# Mutating a minibinder against a Rap1a immunity protein domain

The binder covered a surface of helices and loops on a Rap1a immunity protein domain-containing protein from Enterobacterales. Leucines and an isoleucine gave this surface a nonpolar patch, with charged and hydrogen-bonding side chains alongside.

Target sequence: MTGDKFLQAWTSKSNEQERLKADMYLLGVLDATEGKSWCHYQTLKTITLQEIIYSYFKKLPQVRLNERAASLIEEAITQHHPCK

Starting sequence of the 93-residue minibinder: SHEETFLGKIEEYMGILARFKEILRNVPPEEVHEVARRIGAIARILFFIGRSALMNAIEESDEPEALKRIFDELADTIDEVEDMAEELEEAVQ

Backbone model:
């Protein structure tokens, strides 16, 4: 899915099913990339994860929201929690 | 109602998190990494399900700030569990 479709579903006020699908998509991207591009669940607070992803997507130029949501999510988390 | 669903989930999840804290207090050192990883994964899921239930409930509520405060209790408890797990993993490295 594209970044704009992810953000739309993830922030939906009226569509619980789409919200939960976006939540699980986000968690799936984290599982696939943890220990590779970003590190580690032990240092990632769940409350701040939400803030990291949202603020990154809000700062993106509109044209970048056409990229894959998984790639944008990975960029966001890697910026804040790079592997060292 | 969405409010009843939300409050029921919070009560259930707070009970689960209390048990997670007890598990973390009693985990043998050789099991710390596996137990902490599993508890952390479940706690993350409970957070997002609880948050989604909150969003539904505040659509119906005359007192949405009261519901948000109740969710904050869950979020704070998840933060405590995550802190305990991190401290244990650091201690056994």
């Amino acid at each position: 899915m594209t970044g704009d479709k992810f953000l739309q579903a993830w922030t939906s006020k009226s569509n619980e099913q789409e919200r939960l699908k976006a939540d699980m998509y986000l968690l799936g991207v984290l599982d696939a990339t943890e220990g590779k591009s970003w590190c580690h669940y032990q240092t990632l607070k769940t409350i701040t994860l939400q803030e990291i992803i949202y603020s990154y997507f809000k700062k993106l130029p509109q044209v970048r929201l056409n990229e894959r949501a998984a790639s944008l999510i990975e960029e966001a988390i890697t910026q804040h929690h790079p592997c060292k | 109602s969405h409010e009843e669903t939300f409050l029921g989930k919070i009560e259930e999840y707070m009970g689960i998190l209390a048990r997670f804290k007890e598990i973390l207090r009693n985990v043998p050192p050789e099991e710390v990494h596996e137990v902490a990883r599993r508890i952390g994964a479940i706690a993350r899921i409970l957070f997002f399900i609880g948050r989604s239930a909150l969003m539904n409930a505040i659509e119906e509520s005359d007192e949405p700030e009261a519901l948000k405060r109740i969710f904050d209790e869950l979020a704070d408890t998840i933060d405590e569990v995550e802190d305990m797990a991190e401290e244990l993993e650091e201690a056994v490295q």

The binder met the target with its second and third helices. All structures and changes in binding described here were predicted by computation, and none was measured. Each trial made one mutation in the parent sequence, meaning the best design up to that point, and was compared with it.

Trial 1. Binder Arg51 to Asn, in helix 2, weakened the modelled interaction. The arginine had rested against target Gln50 and hydrogen-bonded to it. Asparagine may have been too short to do the same, but the variant could not be placed reliably on the target, so its contacts were unknown.

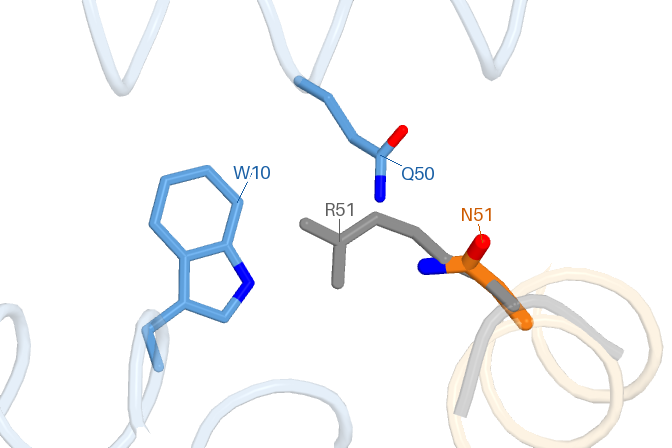
Binder Arg51 to Asn, with the old side chain in gray, the new one in orange, and target Trp10 and Gln50 in blue. Throughout, dashed lines are the polar contacts of just the one model drawn; only those that persist from model to model count as bonds in the text.

Trial 2. Binder Asn56 to Thr, in helix 2, greatly improved the modelled interface. Asparagine had hydrogen-bonded to target Glu16 and Arg19. Threonine kept only the Arg19 bond, and binder Glu86 lost its salt bridge to target Lys45, so the contacts did not explain the gain. This variant became the parent sequence.

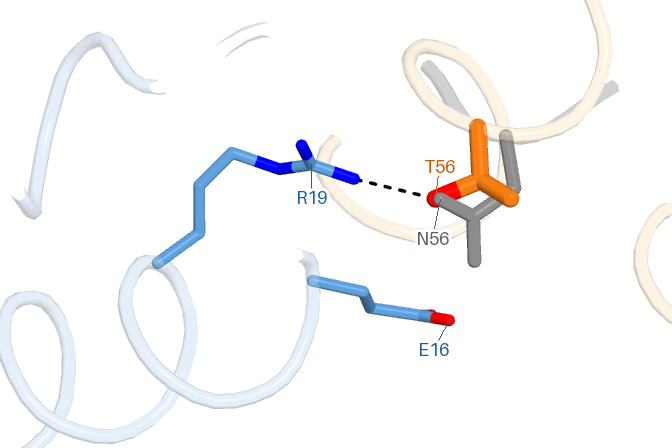
Binder Asn56 to Thr, with target Glu16 and Arg19.

Trial 3. With binder Ile45 to Val, in helix 2, the modelled interaction got stronger. Both side chains only grazed target Leu27, but binder Arg51 gained a salt bridge to target Asp23. Removing a methyl group may have let the helix settle differently. Val45 joined Thr56 in the parent sequence.

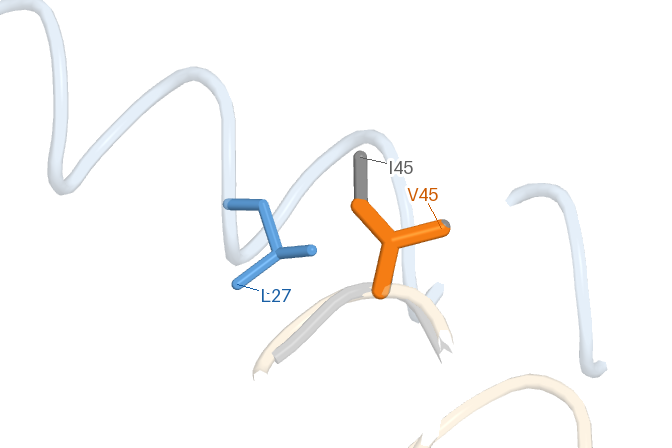
Binder Ile45 to Val, with target Leu27.

Trial 4. Binder Phe47 to Val, in helix 2, made the modelled interaction much weaker. The ring had lain against target Thr46, Ile47 and Gln50, whereas valine reached only Thr46. Although nearby contacts rearranged, the small branched side chain probably could not cover enough of this surface.

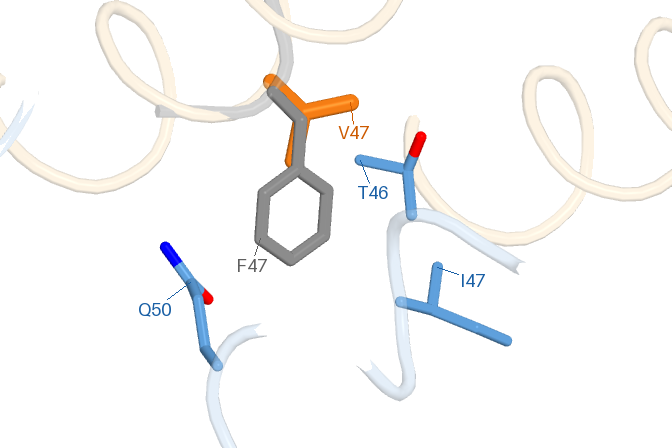
Binder Phe47 to Val, with target Thr46, Ile47 and Gln50.

Trial 5. After binder Phe48 to Leu, in helix 2, the modelled interface deteriorated. Phenylalanine had nestled among target Asp23, Leu26, Leu27, Thr46 and Leu49, and leucine retained only Asp23 and Leu27. Being nonpolar was apparently not enough without the breadth of the ring.

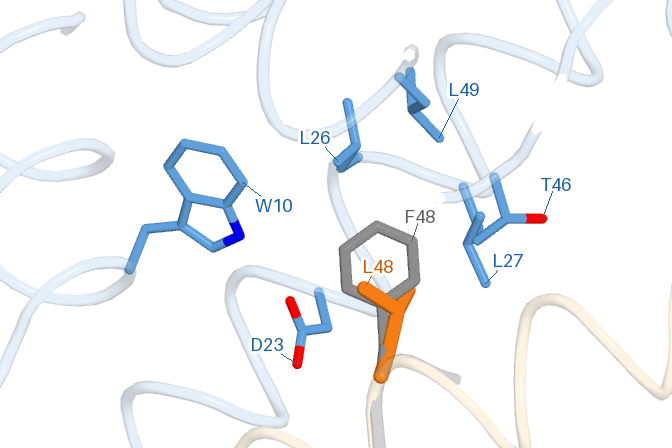
Binder Phe48 to Leu, with target Trp10, Asp23, Leu26, Leu27, Thr46 and Leu49.

Trial 6. Binder Phe48 to Trp sharply weakened the modelled interaction, and no dependable bound arrangement emerged. The larger double ring may not have fitted among the target's leucines. Together with the previous trial, this suggested a site matched to phenylalanine in both size and shape.

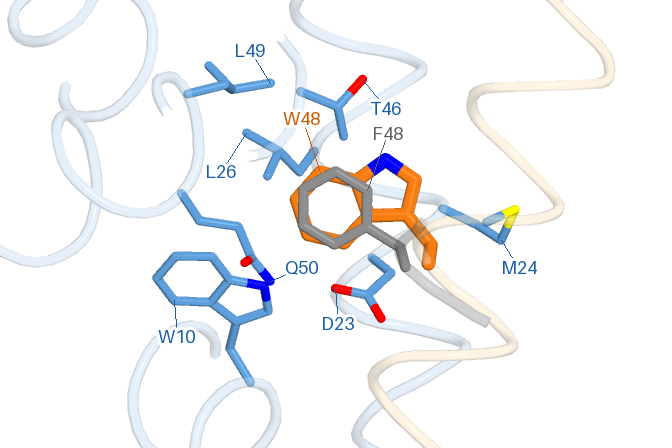
Binder Phe48 to Trp, with target residues including Asp23, Met24, Leu26 and Leu49.

Trial 7. Binder Glu82 to Gln, in helix 3, left the modelled interaction far weaker. Glutamate had leaned on target Lys45 and hydrogen-bonded to both the backbone and side chain of target Thr46. The variant's placement was uncertain. Glutamine is similar in size, so this loop probably favored the negative charge or the paired acceptor oxygens of a carboxylate.

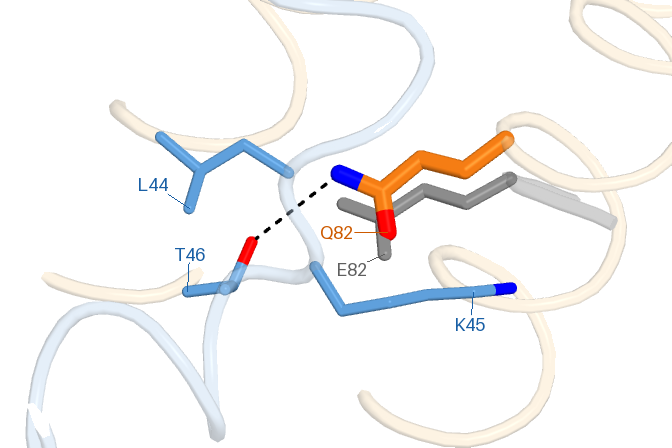
Binder Glu82 to Gln, with target Leu44, Lys45 and Thr46.

Trial 8. Binder Glu90 to Ser, in helix 3, left the modelled interface essentially unchanged. Glutamate had only brushed target Gln42, and serine made no lasting contact, so there was seemingly little to lose. The parent sequence kept Glu90.

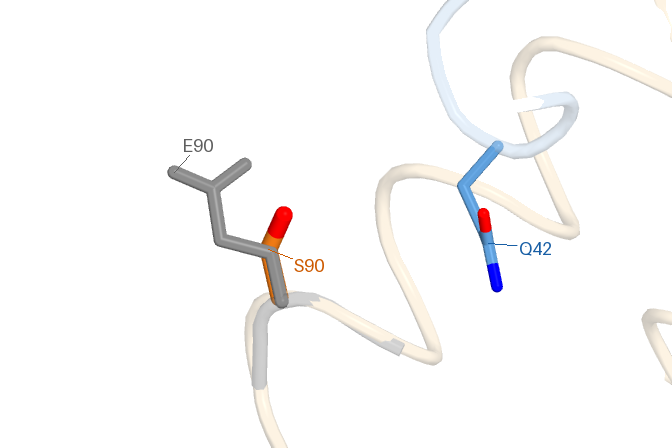
Binder Glu90 to Ser, with target Gln42.

Trial 9. With binder Thr56 to Lys, the modelled interaction became much weaker. Threonine had hydrogen-bonded to target Arg19, and a long, positive side chain may have been repelled by that arginine. The complex was too uncertain to confirm this.

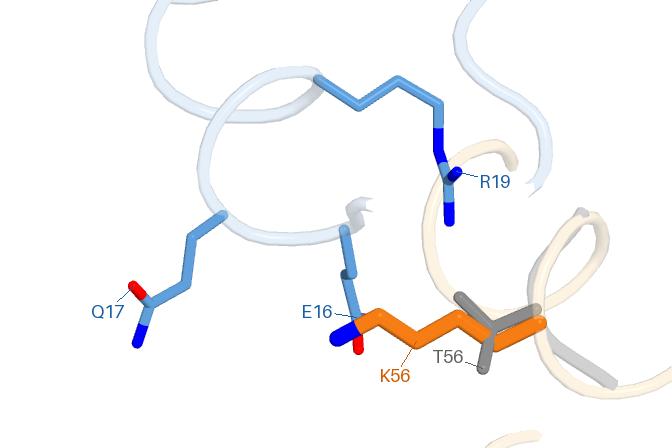
Binder Thr56 to Lys, overlaid on the parent's pose, with target Glu16, Gln17 and Arg19.

Trial 10. Binder Met55 to Glu, in helix 2, caused a large deterioration of the modelled interface. Methionine had fitted against target Thr11 and Arg19, while glutamate hardly reached Arg19 and formed no salt bridge. Binder Phe48 also lost contact with target Thr46. Flexible nonpolar packing appeared to matter more here than an opposite charge near the arginine.

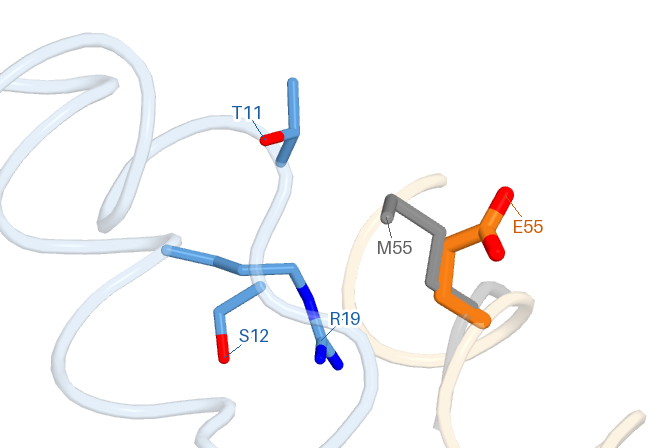
Binder Met55 to Glu, with target Thr11, Ser12 and Arg19.

Trial 11. Binder Thr56 to Glu greatly weakened the modelled interaction. Glutamate could in principle have paired with target Arg19, threonine's partner, but the variant had no trustworthy placement. Since long side chains of either charge fared badly and asparagine also trailed, threonine's compact, branched shape may have been what suited this position.

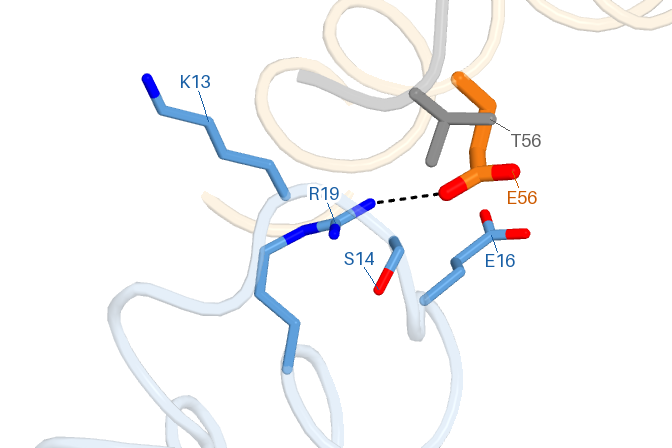
Binder Thr56 to Glu, with target Lys13, Ser14, Glu16 and Arg19.

Trial 12. After binder Arg44 to Phe, in helix 2, the modelled interface deteriorated severely. Arginine had lain along target Tyr41 and Thr46. The ring kept both and added target Leu27, Leu30, Leu44 and Leu49, but binder Phe48 lost its packing against Thr46 and binder Glu82 lost a hydrogen bond to it. Disturbance around that threonine may have outweighed the extra nonpolar contact.

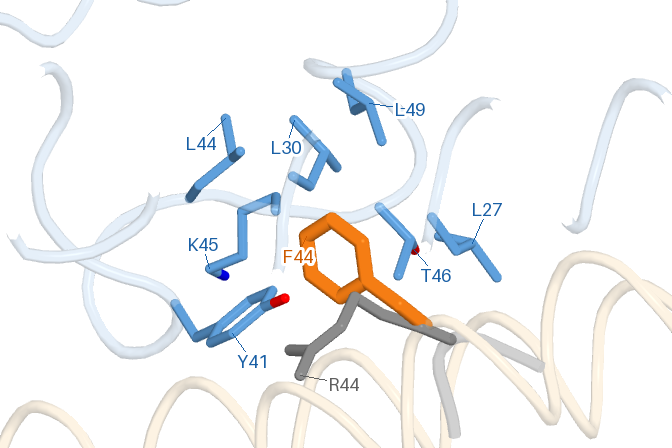
Binder Arg44 to Phe, with target residues including Leu27, Leu30, Tyr41 and Thr46.

Trial 13. Binder Phe47 to His made the modelled interaction far weaker. Histidine still touched target Thr46 and Ile47, and it replaced packing against target Gln50 with a hydrogen bond. Meanwhile, binder Phe48 lost target Leu49, and binder Asp79 lost a salt bridge to target Lys45. Taken with the valine result, this pointed to a need for a large, nonpolar ring.

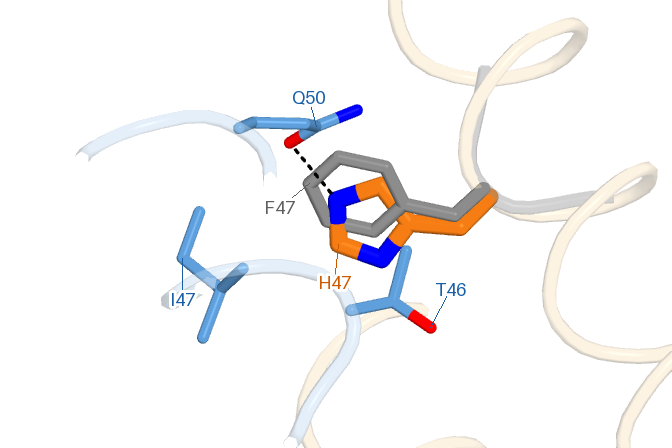
Binder Phe47 to His, with target Thr46, Ile47 and Gln50.

Trial 14. With binder Ser52 to Asp, in helix 2, the modelled interface deteriorated sharply. Serine had hydrogen-bonded to target Arg19 through both backbone and side chain, and had touched target Leu20. Aspartate kept the backbone bond and formed a salt bridge to Arg19, but lost Leu20 and sat close to target Asp23. Repulsion between the two acids plausibly cost more than the bridge gained.

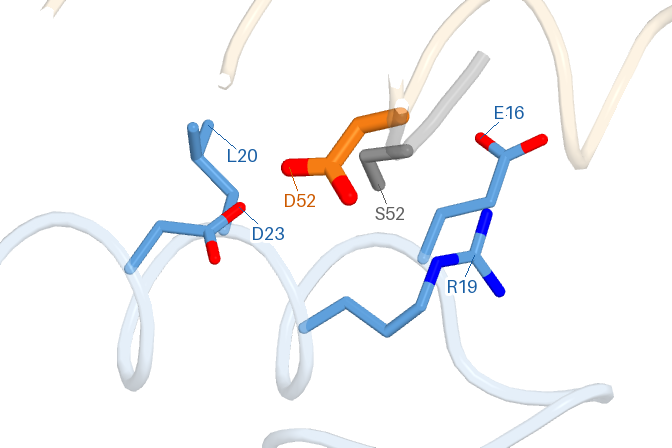
Binder Ser52 to Asp, with target Glu16, Arg19, Leu20 and Asp23.

Trial 15. Binder Asp79 to Thr, in helix 3, strengthened the modelled interaction. Threonine gave up aspartate's salt bridge to target Lys45 and only skimmed target Ile47. However, binder Glu86 regained its own bridge to Lys45 and settled against target Thr43. Removing one of several acids around the lysine may have allowed a better pairing. Thr79 was carried into the parent sequence.

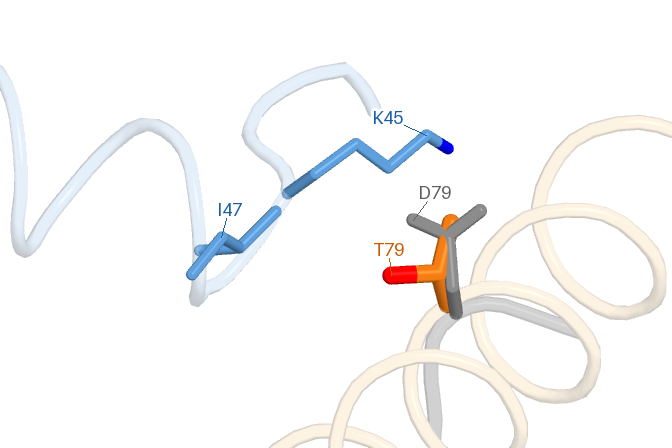
Binder Asp79 to Thr, with target Lys45 and Ile47.

Trial 16. Binder Glu90 to Tyr made no appreciable difference to the modelled interaction. Like glutamate, tyrosine had only a glancing contact with target Gln42. As with serine, the result suggested a position at the fringe of the interface, and Glu90 stayed.

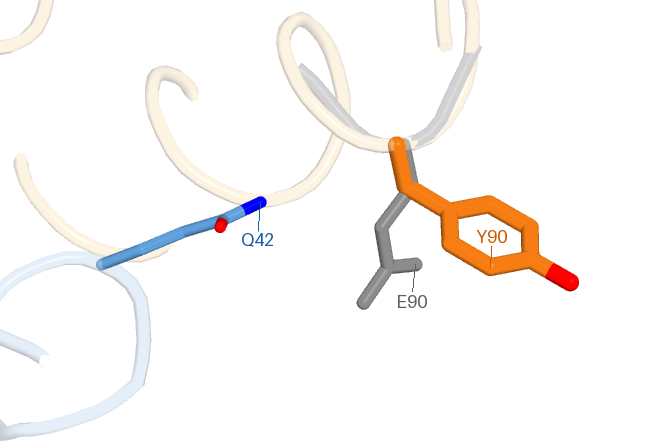
Binder Glu90 to Tyr, with target Gln42.

Trial 17. After binder Glu59 to Pro, in helix 2, the modelled interface held about steady. Both residues made only marginal contact with target Lys13. Proline often disrupts helices, but no clear penalty appeared here. The mutation was not kept.

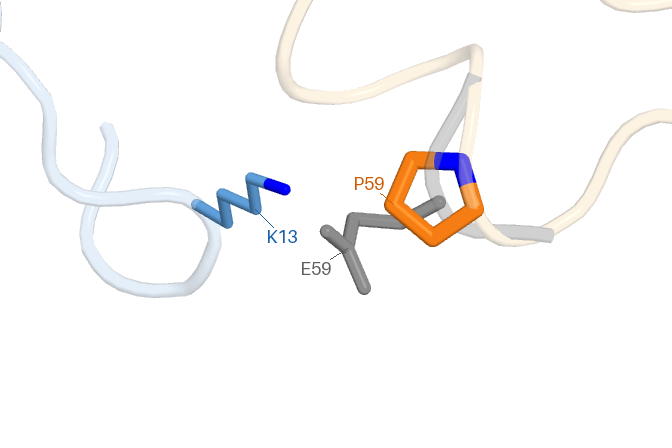
Binder Glu59 to Pro, with target Lys13.

The best design overall combined Ile45 to Val, Asn56 to Thr and Asp79 to Thr. Its modelled interaction was far stronger than that of the starting design, and its interface was predicted with confidence.

Final sequence: SHEETFLGKIEEYMGILARFKEILRNVPPEEVHEVARRIGAIARVLFFIGRSALMTAIEESDEPEALKRIFDELADTITEVEDMAEELEEAVQ

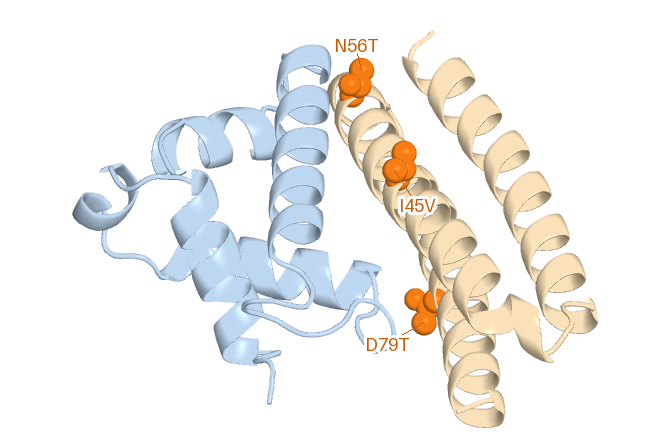
The final complex, with the target in pale blue, the binder in pale orange, and side chains that differ from the start as orange spheres.

The predictions favored a nonpolar core on binder helix 2, with Phe47 against target Thr46, Ile47 and Gln50, and Phe48 among target Leu26, Leu27 and Leu49. Around target Arg19, they favored a small, neutral hydrogen-bonding residue at binder position 52, methionine at 55 and threonine at 56. Arginine suited binder position 44, beside target Tyr41, and position 51, which ultimately reached target Trp10 and Asp23. Valine was preferred to isoleucine at binder position 45.

On binder helix 3, the predictions favored the Glu82 carboxylate at target Thr46. In the best design, binder Asp83 and Glu86 paired with target Lys45, while binder position 79 was neutral. The changes to avoid in the binder were resizing either phenylalanine, putting a polar ring at 47 or phenylalanine at 44, shortening Arg51, neutralizing Glu82, and introducing an acid at 52 or 55 or either charge at 56. The substitutions tried at binder positions 59 and 90 mattered little to predicted binding.